Designing a minibinder for a Gracilibacillus RNA 2',3'-cyclic phosphodiesterase

Target sequence: MPQNVPHYFIAISIDEQTKKHLASIKETLQDKELPFKIWTHEKDLHITLQFLGAVDQKKMNELIQILRKVEKKPVFPVKIGGLRTFGNPEKPRVLWVDVEKTTEIGHLHKVITELCLEVDLPVDKRNYQPHITLAKRWQNKNMILDKNIFDSPKLGKLMIKEVAIYKINPGNTVKYEPVAVYRLQE

Starting binder sequence: MPPAFYYDPDFFQRDNPGDLFAFLRRYGRSLNDESIDYFVEALDEKLDEIDQEFFDELLRILRTARQ

The two are predicted to dock like this:
């Protein structure tokens, strides 16, 4: 029987201070008893660039090498803030924090996408919407989301400094394990 | 081997959900528990705009296919 092939994604890493701020906001939302099945662990907070799915070790080694090219890009800021949802707004699939789609984050996403294609990895071709997921899977069909959660706290500015490849460990409390890290130019 | 439909969200927005459910039953029978967990993570990522109740039905079918 073939062994399970690990799954991966490429994402912007979020600094510890911003993760703590986001976790504080998440705790405030959890105190409202919103019935999401999954709340993102503080250590797992990230901004996805490309979901890869299953990648064998030979292909992963090729990707690890070619992604070093991202280290040529300069660091840049984005604004984060505003709570948004995906799915039915009364019973959402995803609750997330908005990330400003600047020219720089769009170019970073494009570079990552092109590098994935160079090593023959499939890519998500949907329109890119940068975001930070806080929770998923609304679990109470008799409850609707109270719109007052959108009295949004201003979350501020995030400096984009680091991209990583994450391995997914679905059964762990902290699910996402960095297997390669790339620092942008200061 | 990951199927190409991981990267085709239109596959899961079919007009006839019976065909989709039949596919998930067949595919779910071919997976062990860990592979199902990986596939569920991929569905969670790719199907972020669909109705949560429909997503829950897809998961139920996938997880019960092996019973």
């Amino acid at each position: 029987m073939p062994q399970n092939v690990p799954h991966y994604f490429i994402a912007i890493s979020i600094d510890e201070q911003t993760k703590k701020h986001l976790a504080s906001i998440k705790e405030t939302l959890q105190d409202k008893e919103l019935p999401f099945k999954i709340w993102t662990h503080e250590k797992d907070l990230h901004i996805t660039l490309q979901f890869l799915g299953a990648v064998d070790q030979k292909k992963m080694n090729e990707l690890i090498q070619i992604l070093r090219k991202v280290e040529k890009k300069p660091v840049f800021p984005v604004k984060i803030g505003g709570l948004r949802t995906f799915g039915n707004p009364e019973k959402p699939r995803v609750l997330w924090v908005d990330v400003e789609k600047t020219t720089e984050i769009g170019h970073l996403h494009k570079v990552i996408t092109e590098l994935c294609l160079e090593v023959d990895l499939p890519v998500d071709k949907r329109n890119y919407q940068p975001h930070i997921t806080l929770a998923k899977r609304w679990q109470n069909k008799n409850m609707i989301l109270d719109k007052n959660i959108f009295d949004s706290p201003k979350l501020g500015k995030l400096m984009i400094k680091e991209v990583a490849i994450y391995k997914i460990n679905p059964g762990n409390t902290v699910k996402y394990e960095p297997v390669a890290v790339y620092r942008l130019q200061e | 081997m990951p199927p190409a439909f991981y990267y085709d969200p239109d596959f899961f927005q079919r007009d006839n959900p019976g065909d989709l459910f039949a596919f998930l039953r067949r595919y779910g029978r071919s997976l062990n528990d860990e592979s199902i967990d990986y596939f569920v993570e991929a569905l969670d990522e790719k199907l972020d705009e669909i109705d949560q109740e429909f997503f829950d039905e897809l998961l139920r079918i996938l997880r019960t296919a092996r019973q």

The site on the phosphodiesterase combines nonpolar side chains (F51, F86, I168, P170) with basic ones (R93, R126, K136, R137, K175). The binder meets it mainly through helix 2, the following loop and helix 3. All structures and binding outcomes here come from computer prediction, not from experiment. Replacements always belong to the binder, and each mutant is made from and compared with the reference, the best design so far.

1. Problem: Binder loop residue Y7 touches target L52 and P122. D44, in helix 2, forms salt bridges with target R93 and R137. Are Y7Q and D44E predicted to strengthen or weaken binding?

Solution: They are predicted to weaken it greatly, leaving no reliable pose. Glutamate keeps the charge but reaches farther, so it may fit the arginines poorly, although Y7Q could also be responsible.

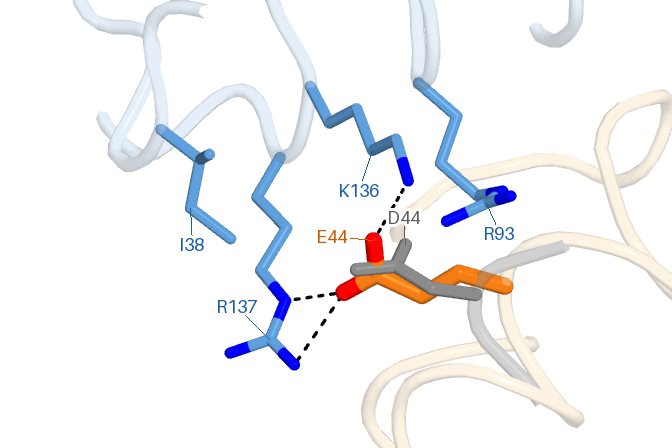
D44E near target R93, K136 and R137, with the old side chain gray, the new one orange and target residues blue. Only one of the repeated predictions is pictured each time, with dashes for its possible hydrogen bonds; the description keeps to bonds found in a majority of the models.

2. Problem: Binder loop residue P9 rests on target R126, while E41, in helix 2, lies against target I168 and pairs with K175. How would P9Y and E41I, together with D44Y at the arginine-facing position, change engagement?

Solution: Predicted engagement falls sharply, and the model cannot place the binder confidently. Removing acids that face basic residues is a plausible cause, but no replacement is tested alone.

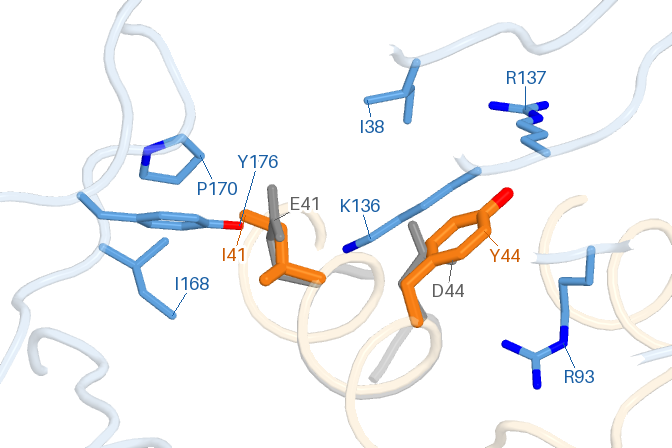
D44Y and E41I with target R93, R137 and I168.

3. Problem: Binder loop residue D51 grazes target N88 and R93. In helix 3, D56 brushes target W138 and Q139, and L59 brushes R137. Up, down or flat: binding after D51E, D56M and L59R?

Solution: Far down in the prediction, with no dependable pose. Such faint contacts do not explain the loss, though arginine at 59 might be repelled by target R137.

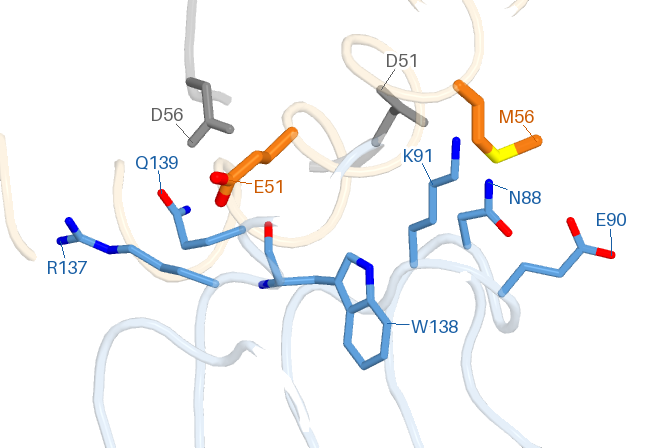
D51E and D56M, overlaid on the earlier pose, near target N88, W138 and Q139.

4. Problem: Binder loop residues D48 and E49 both touch target F86. D48 also pairs with target R126, and E49 hydrogen-bonds to the G87 backbone. Is the D48P, E49Y mutant worth pursuing?

Solution: No, it is predicted to bind worse. Both new residues still touch F86, but the R126 and G87 bonds vanish, as do hydrogen bonds from binder D44, L47 and Q52 to target R93. Gains elsewhere, including a salt bridge from D44 to target K136, apparently cannot compensate. Proline may distort the loop.

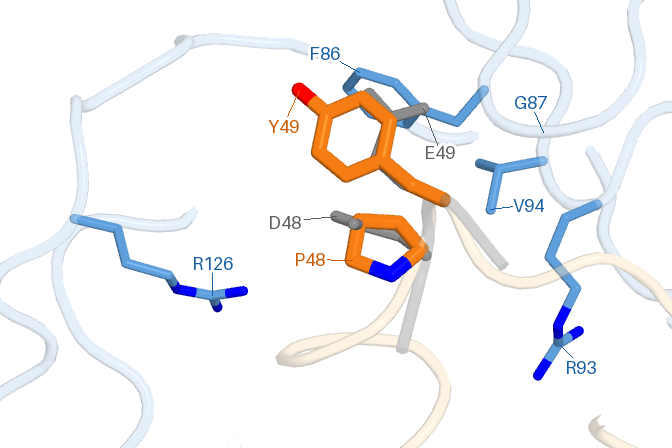
D48P and E49Y beside target F86, G87, R93 and R126.

5. Problem: Binder E41 contacts target I168 and K175, and L59 only skims target R137. Are E41W and L59W predicted to strengthen or weaken binding?

Solution: They are predicted to weaken it severely, and no trustworthy complex emerges. Tryptophan cannot keep the K175 salt bridge, and either large ring may crowd the interface.

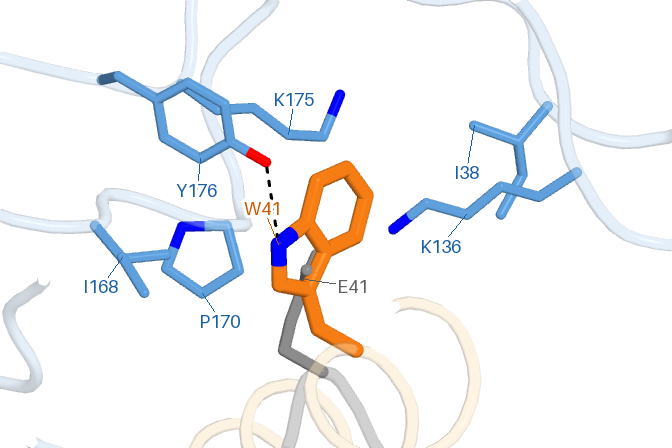
E41W with target I168, P170 and K175.

6. Problem: Binder loop residue Y6 lies against target H7. Its neighbor Y7 touches target P122 and hydrogen-bonds to the L52 backbone, while D19, in helix 1, has no lasting target contact. How would Y6R, Y7F and D19E change engagement?

Solution: Predicted engagement is about unchanged, and the reference stays. None of the new residues holds a steady contact. Binder S35 gains a hydrogen bond to the target Q3 backbone, and binder E53 loses its salt bridge to target K91. The tyrosine contacts seem dispensable here.

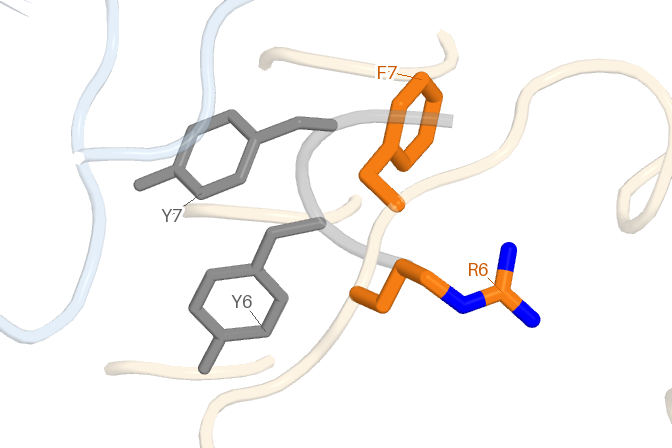
Y6R and Y7F, with the old binder overlaid on the new pose and no target residue near enough to draw.

7. Problem: Binder F55, in helix 3, packs against target R93 and R137, the arginines that D44 pairs with. Y7 sits by target L52 and P122. Up, down or flat: binding after Y7L, D44N and F55P?

Solution: Steeply down, the model predicts, with no settled pose. Asparagine keeps aspartate's size without its charge, and proline removes a ring and can disrupt a helix. Either could undermine the arginine contacts.

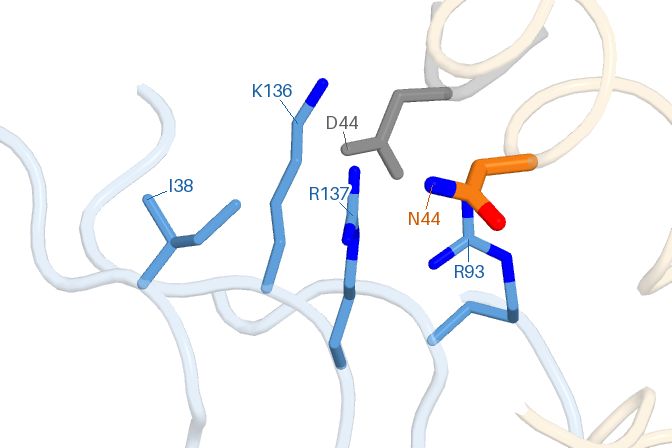
D44N, overlaid on the earlier pose, near target R93 and R137.

8. Problem: Binder E45, in helix 2, rests on target F51. Binder D51 and D56 lightly touch the target near N88 and W138, respectively. Is the E45Q, D51E, D56R mutant worth pursuing?

Solution: No, predicted binding is much worse and the pose is uncertain. Reduced negative charge may suit this basic site poorly. However, D51E also appears in mutant 3, so the cause remains open.

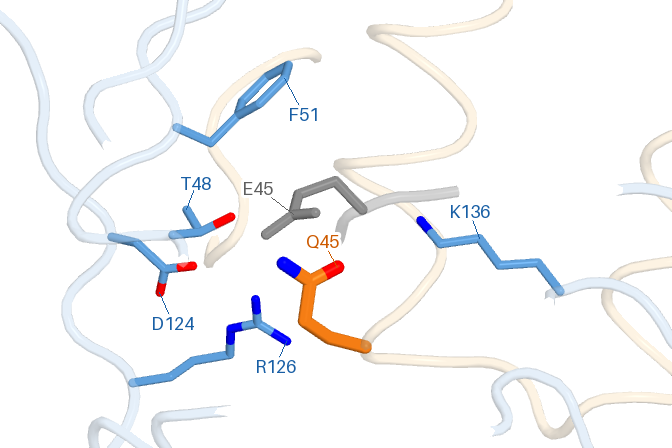
E45Q, overlaid on the earlier pose, with target F51, D124 and R126.

9. Problem: Binder K46, in helix 2, touches target F51, pairs with D124 and bonds through its backbone to R126. Binder F55 covers target R93 and R137, and L59 grazes R137. Are K46M, F55D and L59H predicted to strengthen or weaken binding?

Solution: They are predicted to weaken it drastically, with no convincing placement. Methionine cannot form the D124 salt bridge, and aspartate lacks a broad face for packing on arginines. Either loss may matter.

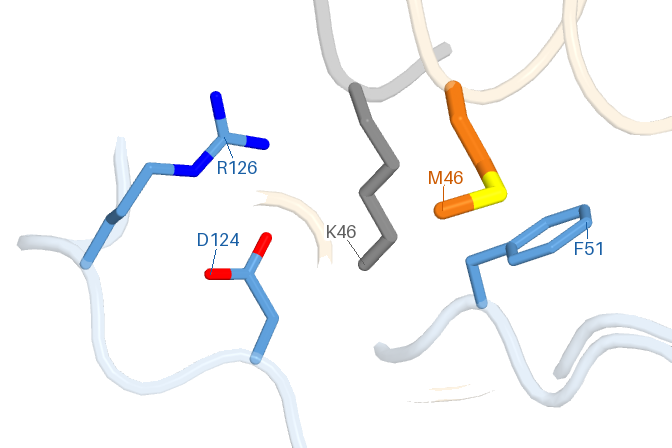
K46M with target F51, D124 and R126.

10. Problem: Binder Y7 contacts target L52 and P122, and S35, in helix 2, just reaches target N4. How would Y7A and S35E change engagement?

Solution: Predicted engagement weakens. A7 has no steady contact, and E35 still only grazes N4. Binder Y38 gains contact with target I168, while binder E53 parts from target K91. Mutant 6 loses the same contacts at 7 and 53 without penalty, so those losses alone do not explain this result.

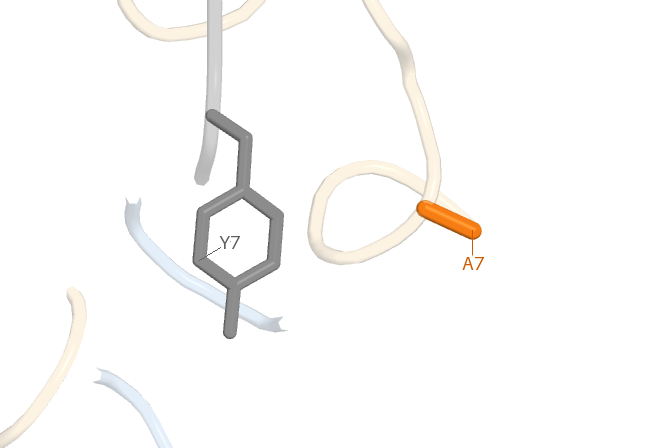
Y7A, with the old binder overlaid on the new pose and no target residue within drawing range.

11. Problem: Binder D44 pairs with target R93 and R137, and E45 lies on target F51. Up, down or flat: binding after D44A and E45P?

Solution: Down by a wide margin in the prediction, with no credible pose. Alanine cannot make salt bridges, and proline may deform helix 2 where it meets the target.

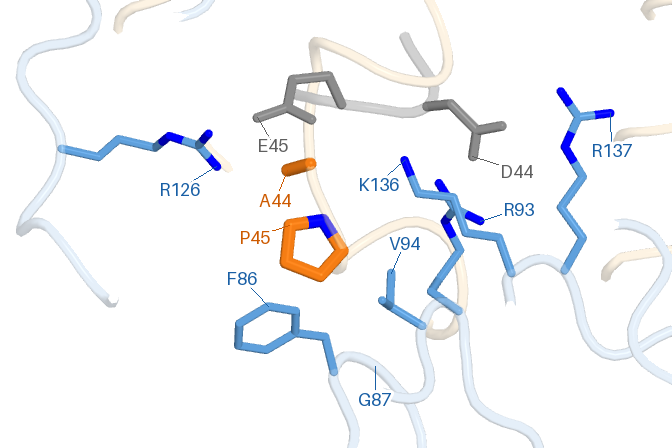
D44A and E45P, overlaid on the earlier pose, near target F86, R93 and R137.

12. Problem: Binder loop residue N32 has no persistent target contact, and D37, in helix 2, sits against target P170. Is the N32T, D37M mutant worth pursuing?

Solution: No, it is predicted to bind far worse, and its position is unresolved. The contacts offer no clear reason, since methionine could in principle pack against proline.

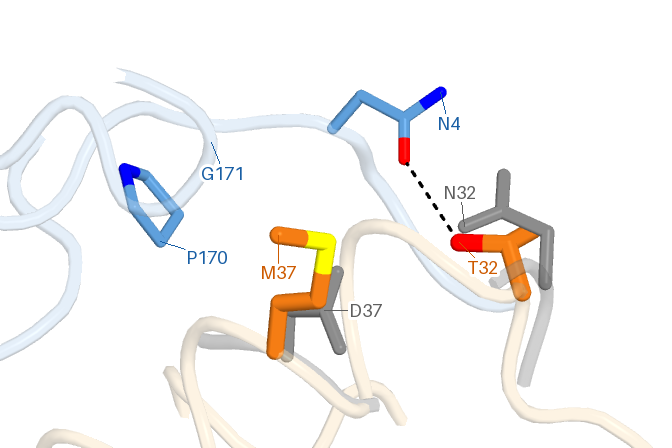
N32T and D37M near target N4, P170 and G171.

13. Problem: Binder E45 rests on target F51, while E49 touches target F86 and bonds to the G87 backbone. Are E45F and E49H predicted to strengthen or weaken binding?

Solution: They are predicted to strengthen it, and this mutant becomes the reference. F45 packs against target F9, F51, I168 and Y176. H49 keeps the F86 contact without the G87 bond, and the binder D44 backbone gains a hydrogen bond to target K136. A ring probably suits the nonpolar patch around F51 better than an acid does, though H49 may share the credit.

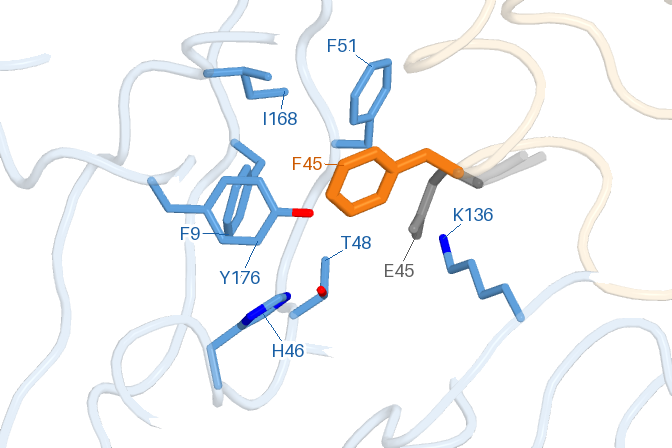
E45F among target F9, F51, I168 and Y176.

14. Problem: In helix 2 of the new reference, E34 hydrogen-bonds to target N4 and V40 skims target R137. Binder D51 brushes target N88. How would E34L, V40I and D51P change engagement?

Solution: Predicted engagement drops greatly, so the reference stays. L34 touches target N4 and P170 but loses the hydrogen bond, I40 still skims R137, and P51 has no steady contact. Despite new peripheral contacts, the binder D44 backbone loses its bonds to target R93 and K136, and binder F45 leaves target I168. This suggests a shift at the center of the interface, perhaps from proline reshaping the loop.

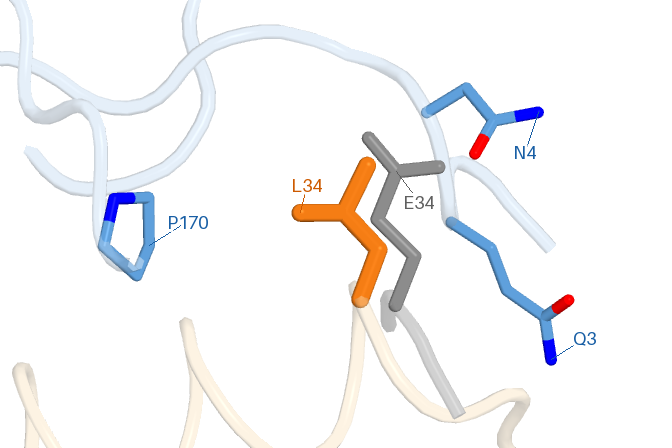
E34L with target Q3, N4 and P170.

15. Problem: Binder loop residues F5 and N16 make no steady target contact, and loop residue I50 only grazes target G87 and R93. Up, down or flat: binding after F5E, N16D and I50V?

Solution: Strongly up in the prediction, and this mutant becomes the reference. E5 and D16 stay off the target, and V50 remains marginal. Binder M1, P2 and Y6 gain packing on target V5, A54 and G53, respectively. Binder E41 loses a hydrogen bond to target Y176, D44 loses its bond to K136, and F45 leaves F9. The benefit seems indirect, perhaps from a repositioned N-terminus or added negative charge, and cannot be assigned to one replacement.

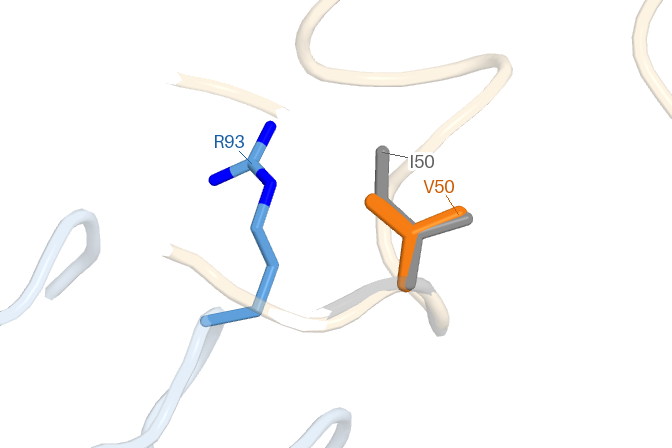
I50V beside target R93.

Mutant 15 is the best design overall, carrying F5E, N16D, E45F, E49H and I50V. Its modelled interface is confident, and its predicted binding is far better than that of the starting binder.

Final binder sequence: MPPAEYYDPDFFQRDDPGDLFAFLRRYGRSLNDESIDYFVEALDFKLDHVDQEFFDELLRILRTARQ

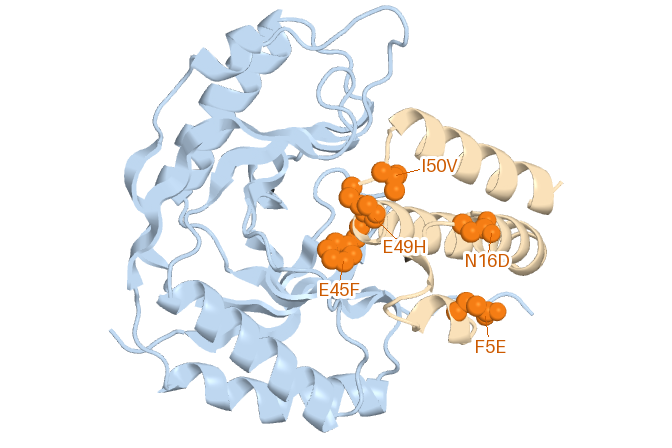
The final complex, with the target pale blue, the binder pale orange and side chains changed from the start as orange spheres.

The predictions favor a binder with acids facing the target's basic residues: D44 for R93 and R137, D48 for R126, and E41 for K175. They also favor rings on packing surfaces: binder F45 on target F51, Y38 on H7 and P170, and F55 on R93 and R137. Histidine suits binder position 49, where it finally hydrogen-bonds to target R126. The backbones of binder residues 44 and 47 bond to target R93, while the N-terminus adds packing around target A54.

The predictions argue against replacing D44, even with glutamate, putting bulky nonpolar residues at 41, or introducing proline from helix 2 into helix 3. Lightly touching positions such as 51, 56 and 59 should not be assumed free to change. Every mutant combines replacements, so these preferences remain inferences.